# A helical minibinder against a cyanobacterial DUF1707 protein

The starting design is a 94-residue minibinder that lays two helices against a DUF1707 domain-containing protein from Synechococcaceae cyanobacterium SM2_3_1.

Target sequence, possibly one domain of the protein: MDIASVRAIVDRALADGKLTAAEHDEIEAAILADGVVTVEEMELLESIAEQVRQGQIELIGPDGRPV

Starting design: SAQLYFFQFIFNVLQALAKALKKGPKIRVLKLIIKILTDNIRDMRIFRRRTTSKRDKREVQKLINKSLRLRKEMRRVLKEAKAAVKASGGKENQ

The two are predicted to dock like this:
């Protein structure tokens, strides 16, 4: 697994404006899979948080419903 | 709520990354962890103040407490990492 896979999930979420619980799990698993913490991984996490704050990404709960 | 799920997601990733740092923490990564935690704590405190749900207040307070503990630990690790770089600056990377 590499950061490019996580970026692909984020790009798709930004395109449709939604981040699902399954995508949360995939991102978490991908970041943690190699056991190495990089600046790129941290910057990606910060970017996701910022896009949620700005309303670019809507959070979808585990039951498939938005906030 | 979806906001609470998001706060939990951020905390879970940061906690797991903090555990992974035992392999040789980088100062830049530690600073970013602390920054993201601090932003998340601020947002959680705002959510706690605004929510009318007793359950959500209780849950987010637990997460704030966990986040404060993790941030304190990361600040300690950062201080130690900075001290180690200063002490070893003439040993490892002359």
């Amino acid at each position: 697994m590499d950061i490019a896979s996580v970026r692909a999930i984020v790009d798709r979420a930004l395109a449709d404006g939604k981040l699902t619980a399954a995508e949360h799990d995939e991102i978490e698993a991908a970041i943690l899979a190699d056991g190495v913490v990089t600046v790129e991984e941290m910057e990606l996490l910060e970017s996701i948080a910022e896009q949620v704050r700005q309303g670019q990404i809507e959070l979808i709960g585990p039951d498939g419903r938005p906030v | 709520s979806a906001q609470l799920y998001f706060f939990q997601f951020i905390f879970n990733v940061l906690q797991a990354l903090a555990k992974a740092l035992k392999k040789g923490p980088k100062i830049r990564v530690l600073k970013l962890i602390i920054k993201i935690l601090t932003d998340n704590i601020r947002d959680m405190r705002i959510f706690r103040r605004r929510t009318t749900s007793k359950r959500d207040k209780r849950e987010v307070q637990k997460l704030i407490n966990k986040s404060l503990r993790l941030r304190k630990e990361m600040r300690r690790v950062l201080k130690e990492a900075k001290a180690a770089v200063k002490a070893s600056g003439g040993k490892e990377n002359q």

The binder's first helix sets F6, F9, V13 and L17 along a largely hydrophobic target surface that includes I27, I31, L45, I48 and V52. Its second helix covers target V39 and M42 and forms salt bridges to target E46 and R53. Every structure here, like every gain, loss or lack of effect, is a computational estimate rather than a measurement. Mutations are always in the binder, and each candidate is compared with the parent sequence, the best design so far.

## 1. K23→G

Binder K23, in the first helix, has no lasting contact with the target. Glycine is predicted to be neutral here. It makes no steady contact either, and the parent sequence stays.

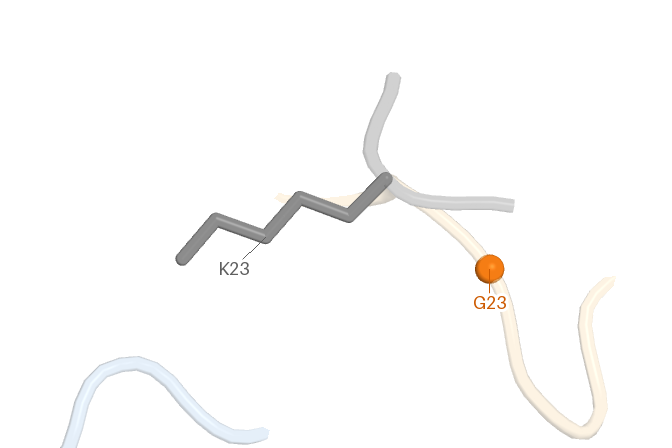
K23→G, with the old binder overlaid on the new pose, the old side chain gray and the new orange; target residues, blue in close-ups, are too distant to appear. Only one of the repeated predictions is pictured each time, with dashes for its possible hydrogen bonds; the text counts only contacts that most of the models share.

## 2. L32→R

In the second helix, binder L32 rests on target M42. Arginine is predicted to be tolerated, without a gain, and is not kept. It still touches M42 and forms salt bridges to target E43 and E46, but binder K35 loses its own bridge to E46, so the changes may cancel.

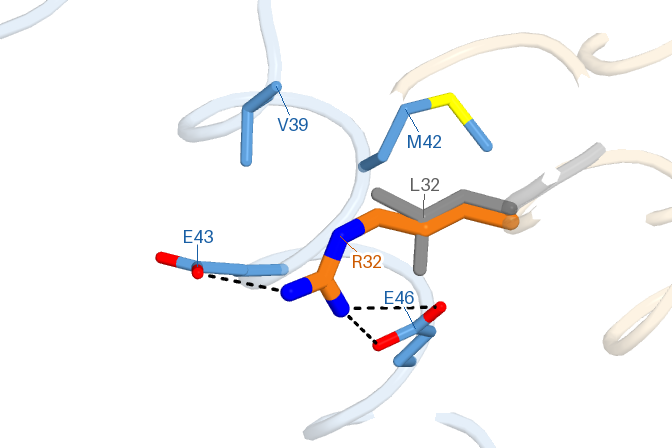
L32→R with target V39, M42, E43 and E46.

## 3. A20→I

Binder A20 only grazes G35 and V37 in a target loop. With isoleucine, predicted affinity rises sharply. The larger side chain sits against both residues, probably filling space that a methyl group leaves open. Although binder L14 and L21 lose contacts, this candidate becomes the parent sequence.

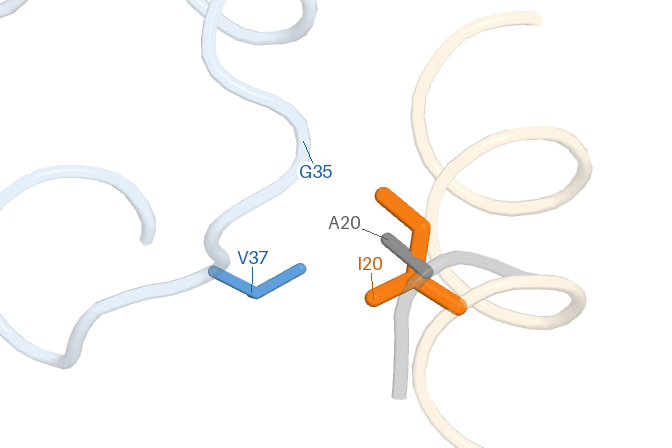
A20→I beside target G35 and V37.

## 4. A16→G

The methyl group of binder A16 lies against target L32. Removing it leaves predicted binding about the same. Glycine scarcely reaches that leucine, which suggests the contact contributes little. The parent sequence retains alanine.

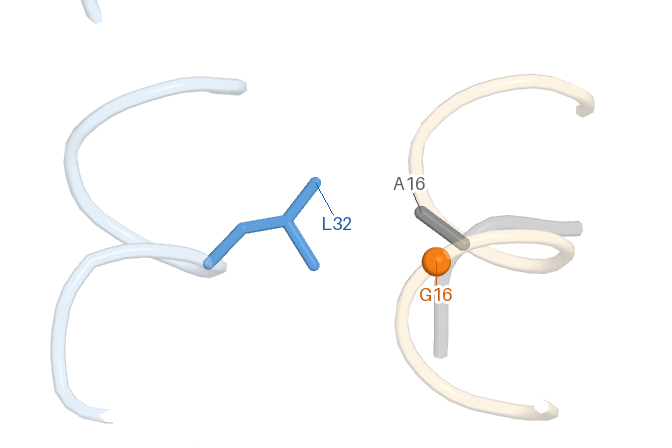
A16→G opposite target L32.

## 5. F9→N

Binder F9 sits among target H24, I27 and L45. The asparagine variant is predicted to bind far more weakly. It touches target H24 and E28 but neither I27 nor L45, and a small polar amide is presumably a poor substitute for a ring covering those hydrophobic side chains.

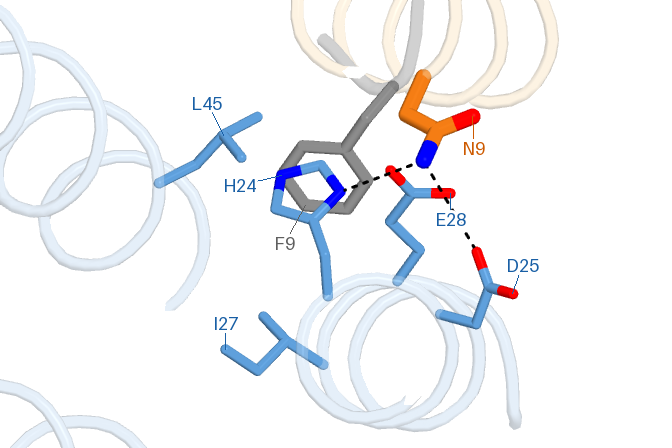
F9→N with target H24, I27, E28 and L45.

## 6. F6→I

Binder F6 occupies a pocket lined by target H24, I48, A49, V52 and L59. Isoleucine is predicted to be severely damaging. The binder can no longer be placed reliably, so new contacts cannot be read. Hydrophobicity alone seems insufficient here, and shape may matter more.

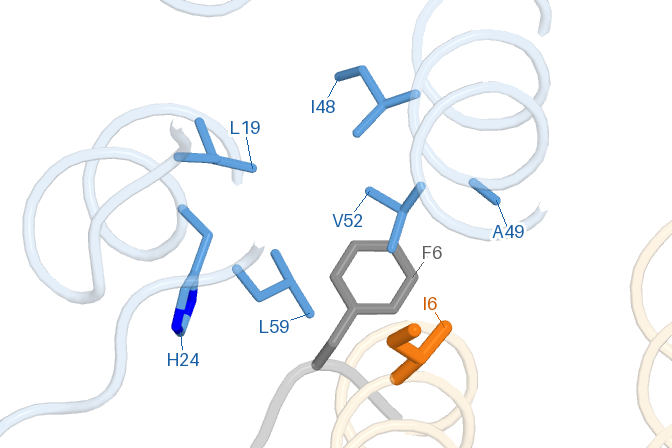
F6→I amid target H24, I48, A49, V52 and L59.

## 7. F6→M and F9→N

This candidate replaces both binder rings, F6 in its pocket and F9 against target H24, I27 and L45. Predicted affinity falls steeply, and no trustworthy pose emerges. F9→N already causes a large loss alone, so the methionine's own effect cannot be judged.

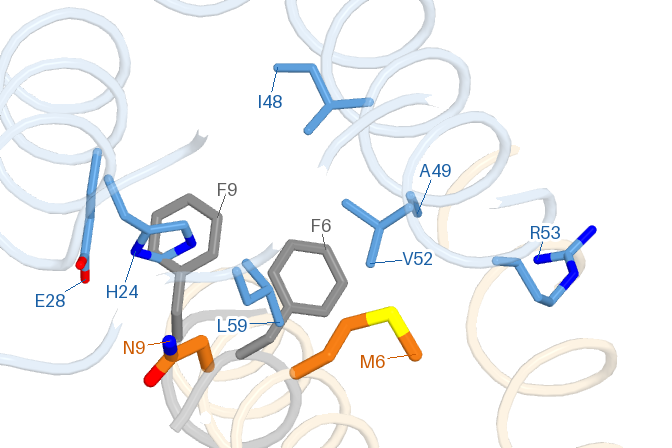
F6→M and F9→N with target H24, E28, I48, V52 and L59.

## 8. A2→F and L14→M

Binder A2 touches target L59 and V67, while binder L14 just brushes target M42 and L45. The modelled interface deteriorates. F2 adds target I60, G61 and P62, and M14 settles on M42, but binder I10, L32 and I33 each lose a contact. The added packing may come at the expense of the fit elsewhere, though neither mutation can be singled out.

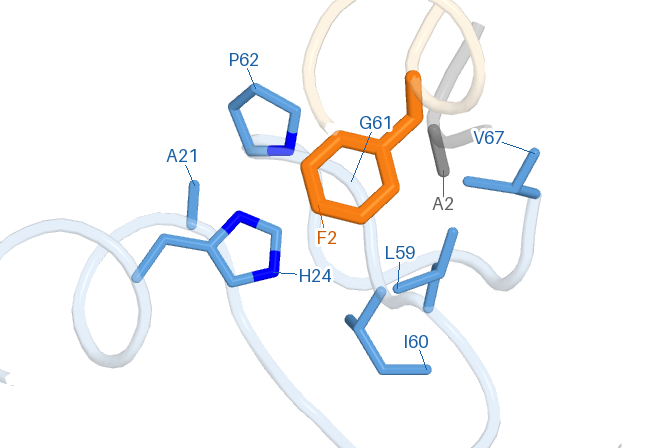
A2→F with target L59, I60, G61, P62 and V67.

## 9. A16→L

Binder A16, facing target L32, now becomes leucine. The mutation is predicted to be deleterious. Leucine meets the same partner, while binder F9 loses target L45. Since glycine is tolerated, the likely trouble is bulk that nudges the helix out of position.

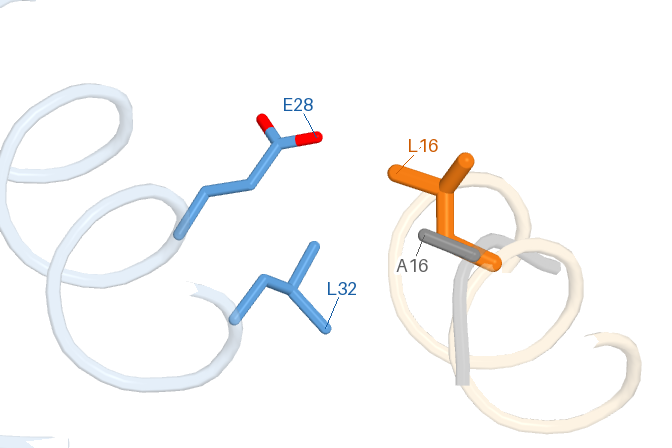
A16→L near target E28 and L32.

## 10. Y5→F and R28→W

Binder Y5 contacts target A21, H24 and P62, and binder R28 leans on target V39. Together the mutations are predicted to be strongly damaging. F5 keeps A21 and H24 but loses P62, W28 stays on V39, and binder L21 regains target V37. These modest shifts do not explain the loss or show which mutation causes it.

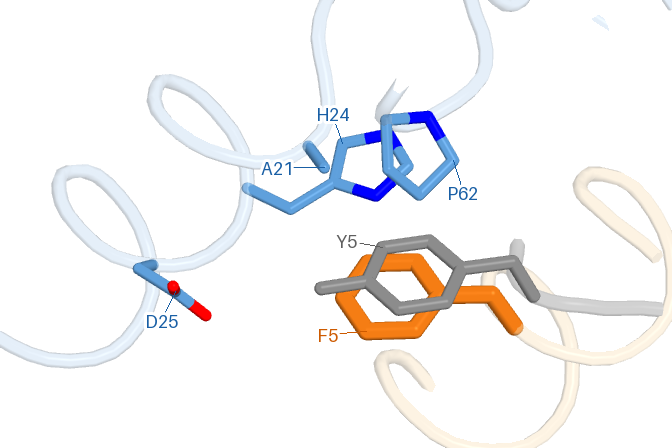
Y5→F with target A21, H24, D25 and P62.

## 11. F6→L

Leucine takes the place of binder F6 among target H24, I48, A49, V52 and L59. Predicted binding is much weaker, with no dependable placement of the binder. Alongside the isoleucine result, this suggests that a branched aliphatic side chain cannot stand in for a flat ring.

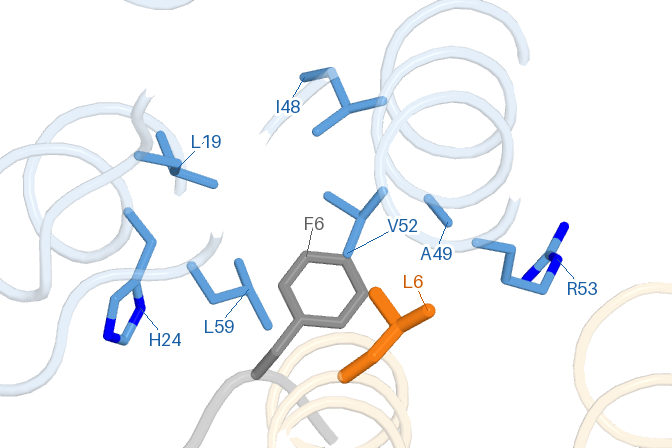
F6→L amid target L19, H24, I48, V52 and L59.

## 12. F7→P and L17→A

Binder F7 has no steady partner, whereas binder L17 touches target I31, L32, V37 and M42. The modelled interface improves greatly, and both mutations enter the parent sequence. P7 makes no steady contact, A17 touches only V37, and binder L32 picks up target E43.

A smaller residue at 17 might let the helix settle differently, or proline, which tends to disrupt helices, might reshape its start. The contacts do not settle this, and the credit belongs to the pair.

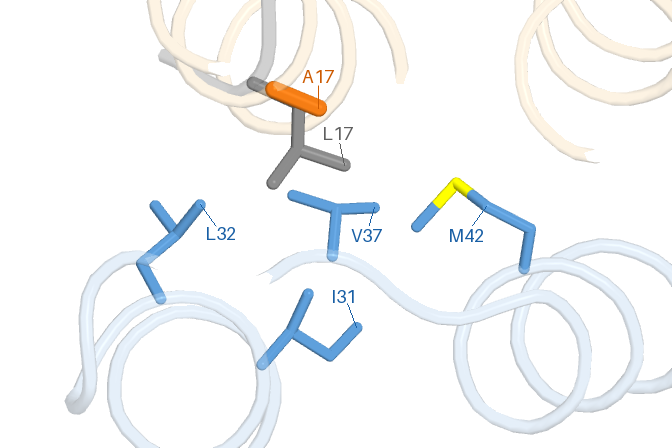
L17→A with target I31, L32, V37 and M42.

## 13. I36→N

Binder I36 lies against target M42 and E46. Asparagine is predicted to be neutral and is not carried forward. It stays against E46 and hydrogen-bonds to the backbone of M42, which may compensate for the lost hydrophobic contact.

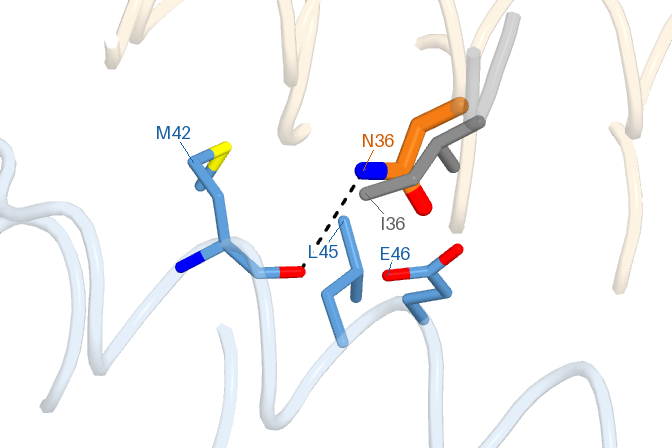
I36→N with target M42, L45 and E46.

## 14. I36→F

The same isoleucine, over target M42 and E46, is exchanged for phenylalanine. Predicted affinity falls a long way. The ring reaches target L45, E46 and A49, but binder L32, I33 and K35 all lose packing contacts, as though its bulk levers the second helix away.

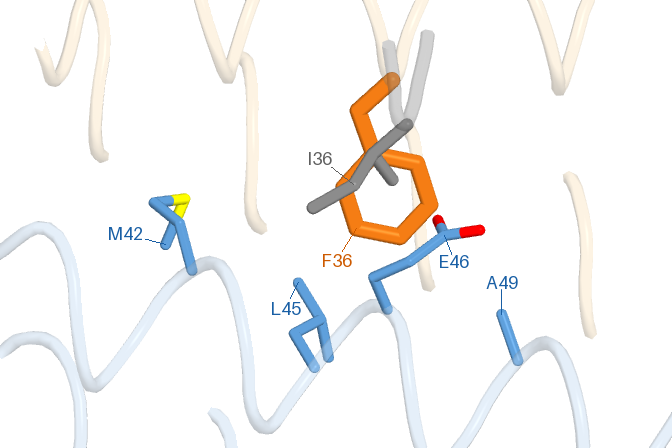
I36→F with target M42, L45, E46 and A49.

## 15. Y5→M

In the current parent sequence, binder Y5 rests on target A21 and H24. The methionine variant is predicted to bind more tightly and becomes the parent sequence. M5 keeps both partners, while binder Q3 gains target V67 and binder F9 gains target E28. A flexible side chain may help this end of the helix seat itself.

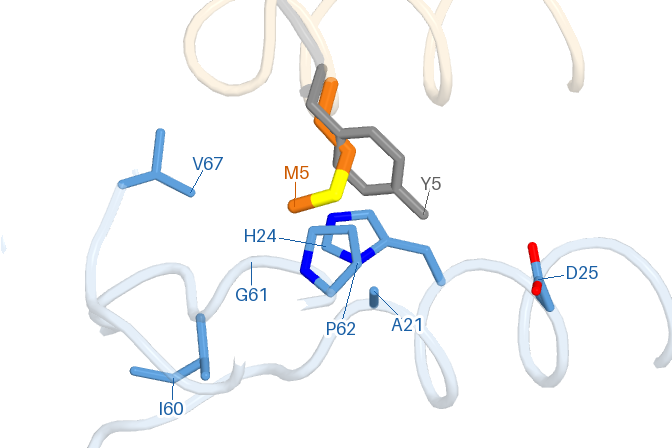
Y5→M with target A21, H24, P62 and V67.

## 16. L32→K

Binder L32 now touches target V39, M42 and E43. Lysine makes little predicted difference, so leucine stays. The lysine keeps M42 and forms a salt bridge to target E46, while binder K35 loses its packing there. As with arginine, one interaction seems to be traded for another.

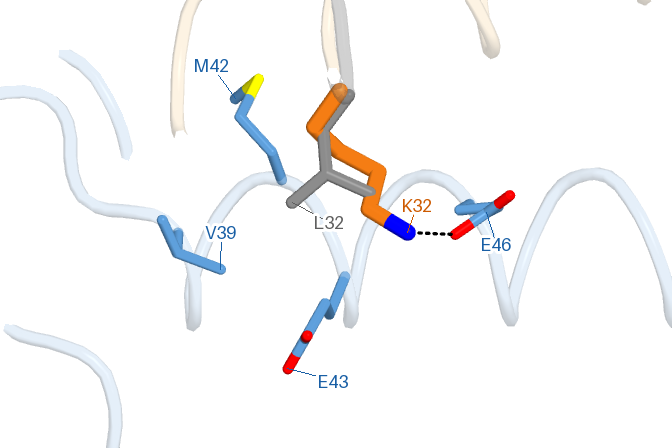
L32→K with target V39, M42, E43 and E46.

## 17. F6→H

Binder F6 is surrounded by target L19, H24, I48, A49, V52 and L59. Histidine is predicted to be tolerated, although it does not displace the parent sequence. It contacts V52 and L59 and hydrogen-bonds to H24. A flat aromatic ring, helped by that bond, plausibly supplies what leucine and isoleucine lack.

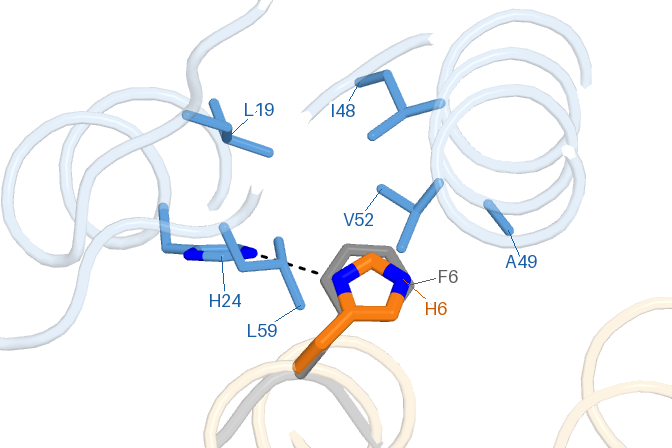
F6→H amid target L19, H24, I48, A49, V52 and L59.

## 18. F9→L

Binder F9 spans target H24, I27, E28 and L45. With leucine the modelled interface deteriorates badly, and phenylalanine is retained. Leucine keeps three partners but misses I27, as asparagine does, and binder F6, V13 and A16 each lose a contact. The ring's reach toward I27 probably helps position the whole helix.

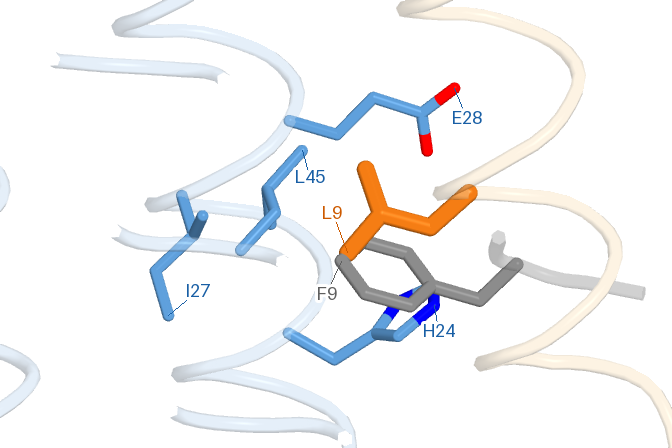
F9→L with target H24, I27, E28 and L45.

## What this target wants from a binder

The best design is candidate 15, which carries Y5→M, F7→P, L17→A and A20→I. Its interface is modelled with confidence, and it is predicted to bind far more tightly than the start.

Final design: SAQLMFPQFIFNVLQAAAKILKKGPKIRVLKLIIKILTDNIRDMRIFRRRTTSKRDKREVQKLINKSLRLRKEMRRVLKEAKAAVKASGGKENQ

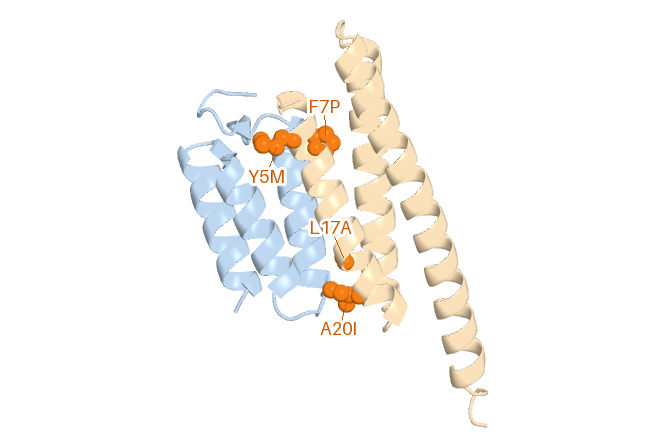
The final complex, with the target pale blue, the binder pale orange and the side chains that differ from the start as orange spheres.

The predictions favor two aromatic anchors on the binder's first helix: phenylalanine or histidine at position 6, beside target H24, V52 and L59, and phenylalanine at 9, reaching target I27. They also prefer isoleucine to alanine at binder position 20, against the target's G35 and V37 loop, and methionine to tyrosine at 5. Proline at 7 and alanine at 17 are favored as a pair, with their separate effects unknown.

The second helix, lying over target V39, M42 and E46, appears more permissive of polarity. Binder position 32 accepts leucine, lysine or arginine, and 36 accepts isoleucine or asparagine, though the new polar bonds bring no predicted gain. The predictions argue against branched aliphatic residues at 6, smaller side chains at 9, and added bulk at 16 or 36, where a larger residue costs contacts elsewhere along its helix.